Edits to a minibinder against a teleost dual specificity protein phosphatase

Target sequence: MSRSKQLQDLLLIKELEVILDSCPVGLTPVDEVWPNLYIGNVAVAQNKKTLHKLSITHVLNAAHSKQGSIGDQSFYGNTCVYFGIPAEDSEDFDLSQYFKPATDFIHKALMSKDGKVLVHCIMGVSRSATLVIAYLMLWQRLTLRDALKHVVQKRAIYPNRNFLSLLLKLDEQLTRKRRLCPIL

Starting 72-residue binder: MSRKDAIYRAAAEFLKEEFRRKLRKNPPKSERAREIAEALEEAFEEFDNADDVRDAFDELMDLYDDFFELLR

Predicted complex (target, then binder):
Amino acid sequence: MSRSKQLQDLLLIKELEVILDSCPVGLTPVDEVWPNLYIGNVAVAQNKKTLHKLSITHVLNAAHSKQGSIGDQSFYGNTCVYFGIPAEDSEDFDLSQYFKPATDFIHKALMSKDGKVLVHCIMGVSRSATLVIAYLMLWQRLTLRDALKHVVQKRAIYPNRNFLSLLLKLDEQLTRKRRLCPIL
Amino acid sequence: MSRKDAIYRAAAEFLKEEFRRKLRKNPPKSERAREIAEALEEAFEEFDNADDVRDAFDELMDLYDDFFELLR
Repeated sequence: MSRSKQLQDLLLIKELEVILDSCPVGLTPVDEVWPNLYIGNVAVAQNKKTLHKLSITHVLNAAHSKQGSIGDQSFYGNTCVYFGIPAEDSEDFDLSQYFKPATDFIHKALMSKDGKVLVHCIMGVSRSATLVIAYLMLWQRLTLRDALKHVVQKRAIYPNRNFLSLLLKLDEQLTRKRRLCPIL
Repeated sequence: MSRKDAIYRAAAEFLKEEFRRKLRKNPPKSERAREIAEALEEAFEEFDNADDVRDAFDELMDLYDDFFELLR
């Protein structure tokens, strides 16, 4: 990547962080950020009474552990459909390899009768937030900026800079694809 | 304190409250469980005092995973 491209990406990331910094609300354990779509922390995901009260039918865990200690299908049994992604909240983790399967899971959940989906990680601010932003971009056709602006009004999220960079790459790809094939 | 740090510290407080709630309901019954619970309490204190919340958070997550496994 050229030095000019690296500087351009840094300036774009700083602009996205201005949006993140503008959040008007404090952090809560769980928030509905789009109709029937929730972002929450690990405590909410493990609290079956809370999940029942919210009528959650699908759980996407962006912090899936290989031991299943933070959740697995057997923990939820027949009450929720579970999908686990073993993502790390780090500067080196390529979360973009999961954008397609994660956003397909969210879309399928929201299209099901009475479907309500919780997307969570440990804190509910970085990994899970990134996957929800990717969903809004891929399935609801929002730009990255518009997706961030929408979610920030509902929840105090702060994806790390690596994830923001992955979302910028997705935004560029979608912009190029939709310009070349506008009927799609 | 930056907005990012404020959010991450608020998130850690929710995890600390959940850890203490689970510990009260399931007191450690083995030496290993006691050691993990003590290490996690120390990790929360280090997190509260850390300059770089991401590094301290990684330590929390390793211990938090071990703690939940013991409660399964």

All structures and binding outcomes described here were computed, not measured.

1. A10->D, in binder helix 1, was predicted to weaken binding greatly. The alanine had packed against target L27, and the variant could not be placed reliably on the target. A charged carboxylate was probably costly to bury against leucine. The starting design remained the template, the best design so far.

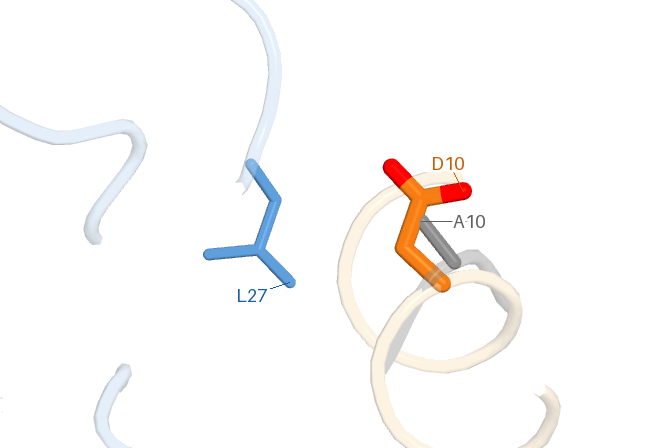
A10->D near target L27, overlaid on the earlier pose, with the old side chain gray, the new one orange and target residues blue. Here and below, any dashes link polar atoms that lie close in one sampled model; a bond that most other predictions lack is treated as absent in the text.

2. With K4->D, M61->G and F68->L, predicted affinity fell sharply. K4 in helix 1 had rested on target Y158, while in helix 3 M61 had met target I122 and F68 target Q46 and S69. No dependable pose emerged. Glycine removes side-chain packing and can destabilize a helix, but the edits could not be judged separately.

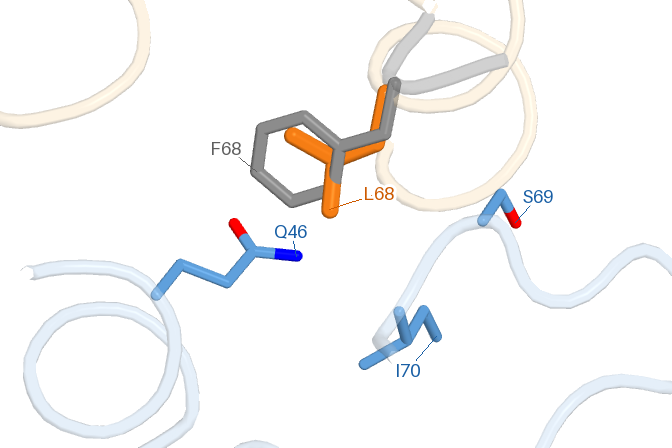
F68->L overlaid on the earlier pose, beside target Q46, S69 and I70.

3. F68->W left predicted affinity about the same. Tryptophan kept the contact with target Q46 but lost S69, so the larger ring appeared to offer no advantage. The template retained F68.

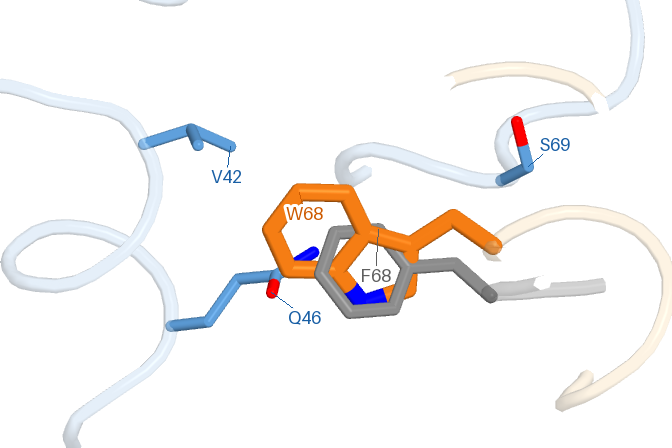
F68->W with target V42, Q46 and S69.

4. K4->V, K22->L and F57->L together made little predicted difference and were not kept. Valine packed on target Y158 as lysine had, suggesting that this contact needed no positive charge. Position 22, in helix 1, lost its faint contact with target Q46. In helix 3, L57 held target M123 but not I122, and binder R54 lost its salt bridge to target E91.

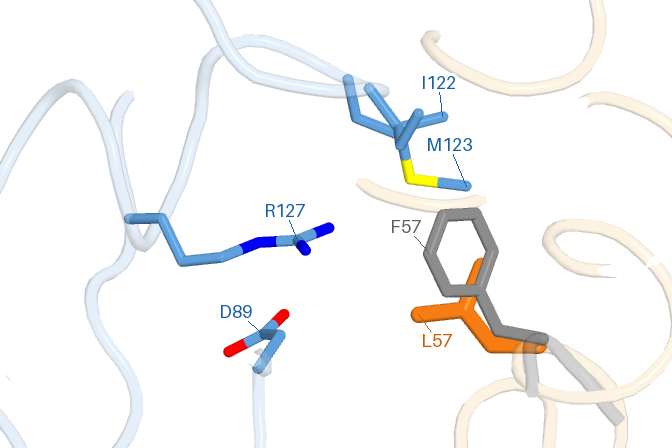
F57->L with target D89, I122, M123 and R127.

5. F68->Y was expected neither to help nor to hurt. Tyrosine lay against target Q46 and S69 just as phenylalanine had, with no hydrogen bond to the target from its hydroxyl. The template was unchanged.

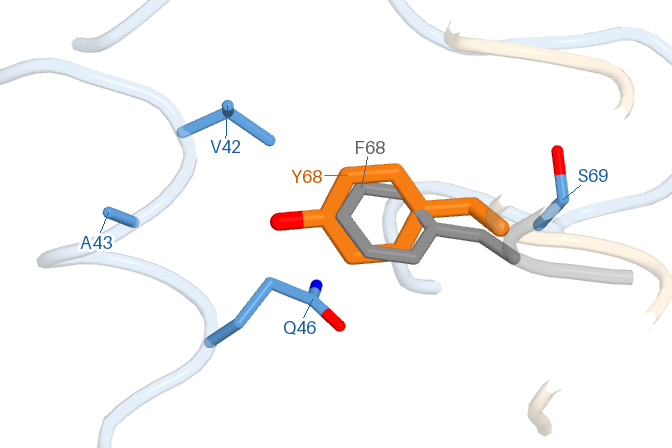
F68->Y with target V42, A43, Q46 and S69.

6. Predicted binding stayed level with F57->W, which was not adopted. The larger ring kept target M123 and exchanged I122 for D89, while binder I7 lost contact with target Y158. The added bulk seemed only to redistribute the packing.

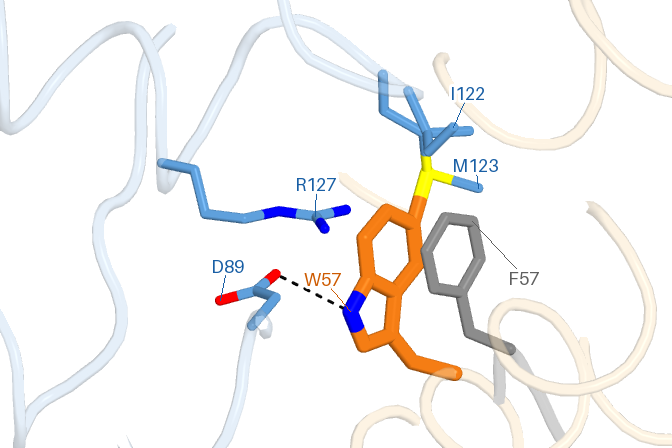
F57->W with target D89, I122, M123 and R127.

7. F57->A was predicted to strengthen binding and became the template. Phenylalanine had packed on target I122 and M123, whereas alanine only grazed M123. Binder L15 and M61 gained contact with that methionine, although Y8 lost it. A very small side chain may have let its neighbors settle around M123 in a way that leucine and the aromatic rings had not.

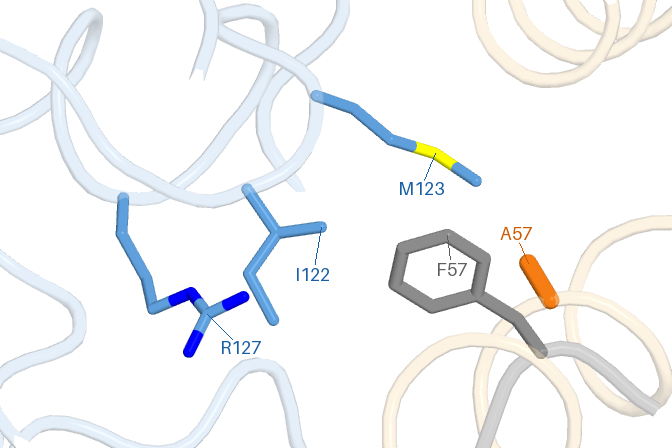
F57->A with target I122, M123 and R127.

8. The variant carrying L15->V, E18->I and R54->H was predicted to bind worse and was dropped. In helix 1, the shorter V15 gave up firm packing on target M123, while I18 added target V42 to the existing A43 contact. In helix 3, histidine, shorter than arginine and mostly uncharged, lost the salt bridges to target D89 and E91. The losses plausibly outweighed the gain.

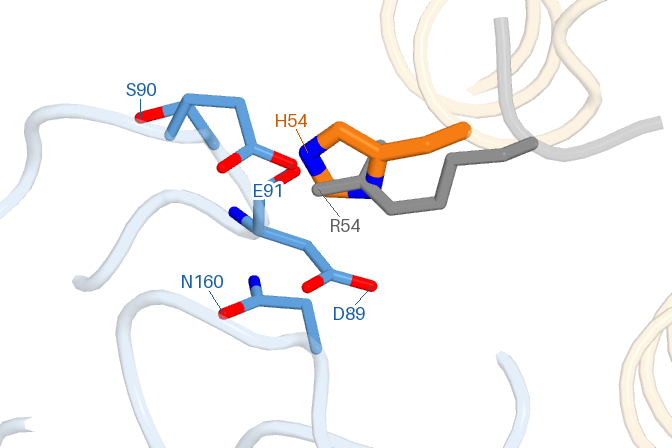
R54->H with target D89, S90, E91 and N160.

9. Predicted affinity fell with Y8->L, L15->M and R72->H, so the template stood. Leucine at position 8 in helix 1 lost tyrosine's packing on target V125 and its hydrogen bond to the Y158 backbone. M15 met target I122 instead of M123. At the binder's C terminus, histidine lost arginine's contacts with the target Q67–S69 loop and its salt bridge to target D72. Any of these changes could have contributed.

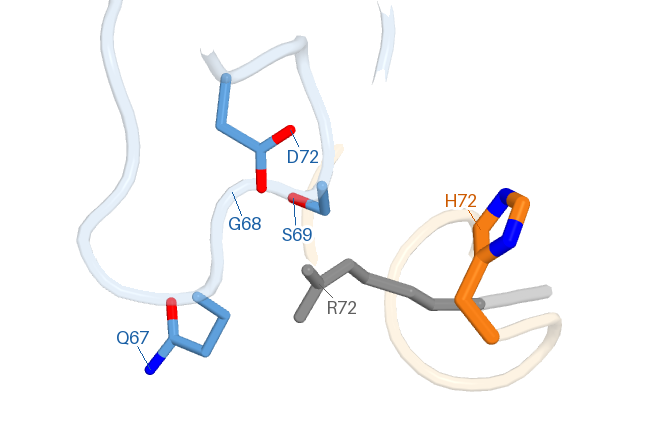
R72->H with target Q67, G68, S69 and D72.

10. Combining R3->F, E18->K and R54->N was expected to hurt, and the edits were discarded. Near the start of helix 1, F3 packed on target L20, D21, C23 and Y158, but could not reproduce arginine's hydrogen bonds to the C23 and V25 backbone. K18 still touched target A43, while neutral N54 lost the salt bridges to target D89 and E91. The extra nonpolar contact apparently did not make up for the missing polar interactions.

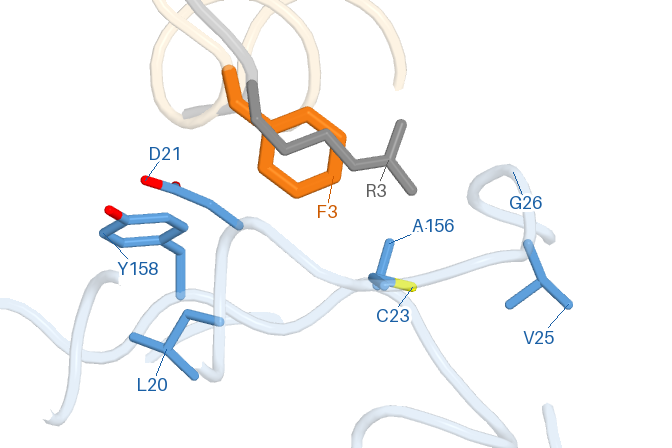
R3->F with target L20, D21, C23, V25, G26, A156 and Y158.

11. I7->V, in helix 1, had no clear effect on predicted affinity and was not retained. Valine kept target A156 and Y158 and traded V125 for L27. This largely nonpolar patch seemed to accept either branched side chain.

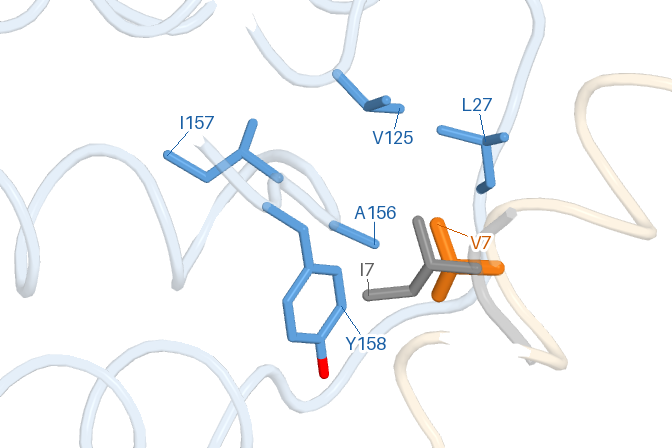
I7->V with target L27, V125, A156, I157 and Y158.

12. Predicted affinity rose with E18->F, which was carried forward. Glutamate had packed only on target A43, whereas phenylalanine spread across V42, A43 and Q46. A broad nonpolar ring probably suited this helical surface better than a charged group. Packing also shifted nearby, with binder V53 meeting target M123 as L15 and M61 left it.

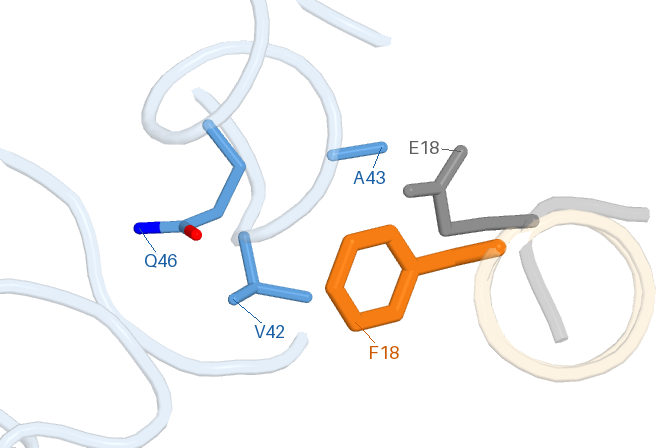
E18->F with target V42, A43 and Q46.

13. L15->H, R54->K and F68->M were together predicted to weaken binding and were set aside. H15 kept leucine's packing on target I122 and added a hydrogen bond to its backbone. M68 moved from target G68 and S69 to I70. Lysine, despite its charge, lost the salt bridges to target D89 and E91. Arginine's reach and broad charged tip may have mattered, although this edit was not isolated.

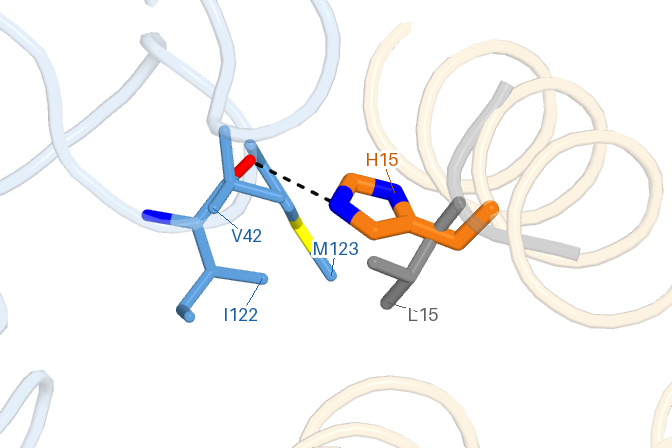
L15->H with target V42, I122 and M123.

14. The variant with K4->E, F14->Y and R72->Q was predicted to bind better and became the template. E4 still packed on target Y158. In helix 1, Y14 preserved the ring's contacts with target L27, T28 and P29 and added a hydrogen bond to the L27 backbone. Q72 lost arginine's hydrogen bond to the target Q67 backbone, and binder R54 lost its bridge to target E91. The new hydroxyl was a plausible source of the gain, but credit belonged to the set.

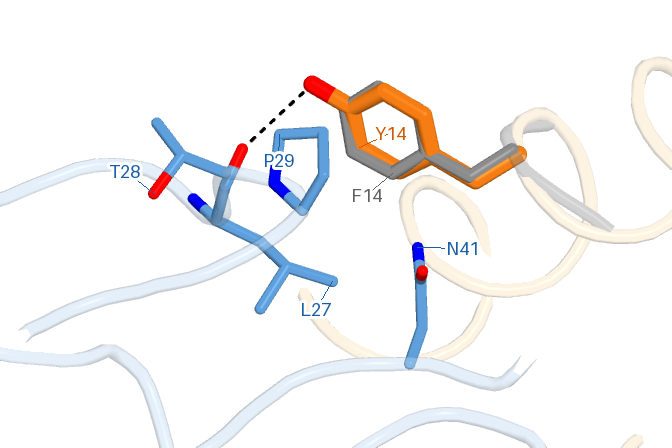
F14->Y with target L27, T28, P29 and N41.

15. D58->T, Y64->F and F68->Q, all in helix 3, were expected to help and were kept. Threonine brushed target D89 and removed a negative charge near it. Without its hydroxyl, residue 64 moved from target S69 to the nonpolar V42 and I122. Q68 exchanged ring packing on target Q67–S69 for packing on I70 and a hydrogen bond to its backbone. Each change made chemical sense, but their individual effects remained unresolved.

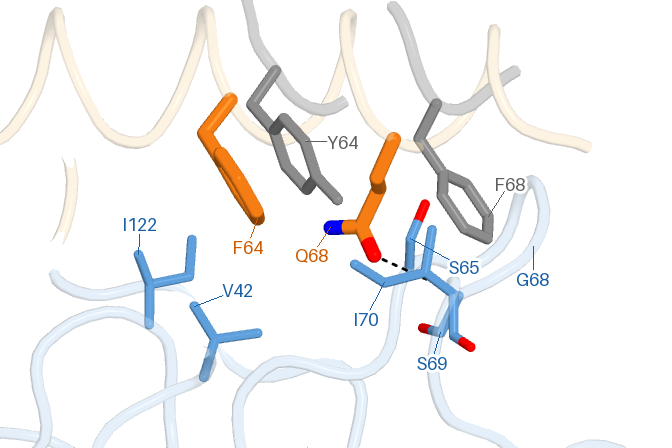
F68->Q and Y64->F with target V42, S65, G68, S69, I70 and I122, the old binder overlaid on the new pose.

Variant 15 was the best overall, with a confidently modeled interface and far higher predicted affinity than the starting design. It carried K4->E, F14->Y, E18->F, F57->A, D58->T, Y64->F, F68->Q and R72->Q.

Final binder: MSREDAIYRAAAEYLKEFFRRKLRKNPPKSERAREIAEALEEAFEEFDNADDVRDAATELMDLFDDFQELLQ

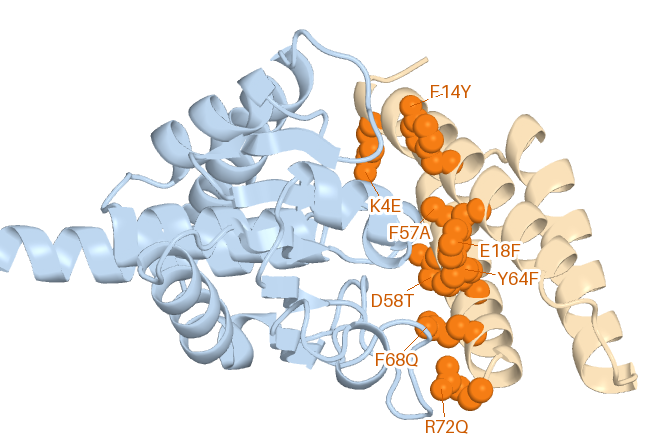
The final complex, with the target pale blue, the binder pale orange and changed side chains as orange spheres.

Overall, the predictions favored a mostly nonpolar face on helices 1 and 3. Single edits supported a small A57 beside target M123, an aromatic F18 over target V42, A43 and Q46, and either isoleucine or valine at position 7. Binder A11, L15, M61 and F64 supplied further packing around target I122 and M123.

Grouped edits gave less certain support to polar groups that reached the target backbone: binder R3 to C23 and V25, Y8 to Y158, Y14 to L27 and Q68 to I70. They also favored keeping binder R54 beside target D89, since every variant replacing it or L15 was predicted to bind worse. The predictions argued against aspartate at position 10 next to target L27 and, more tentatively, glycine at 61, and they offered no reward for larger rings at 57 or 68.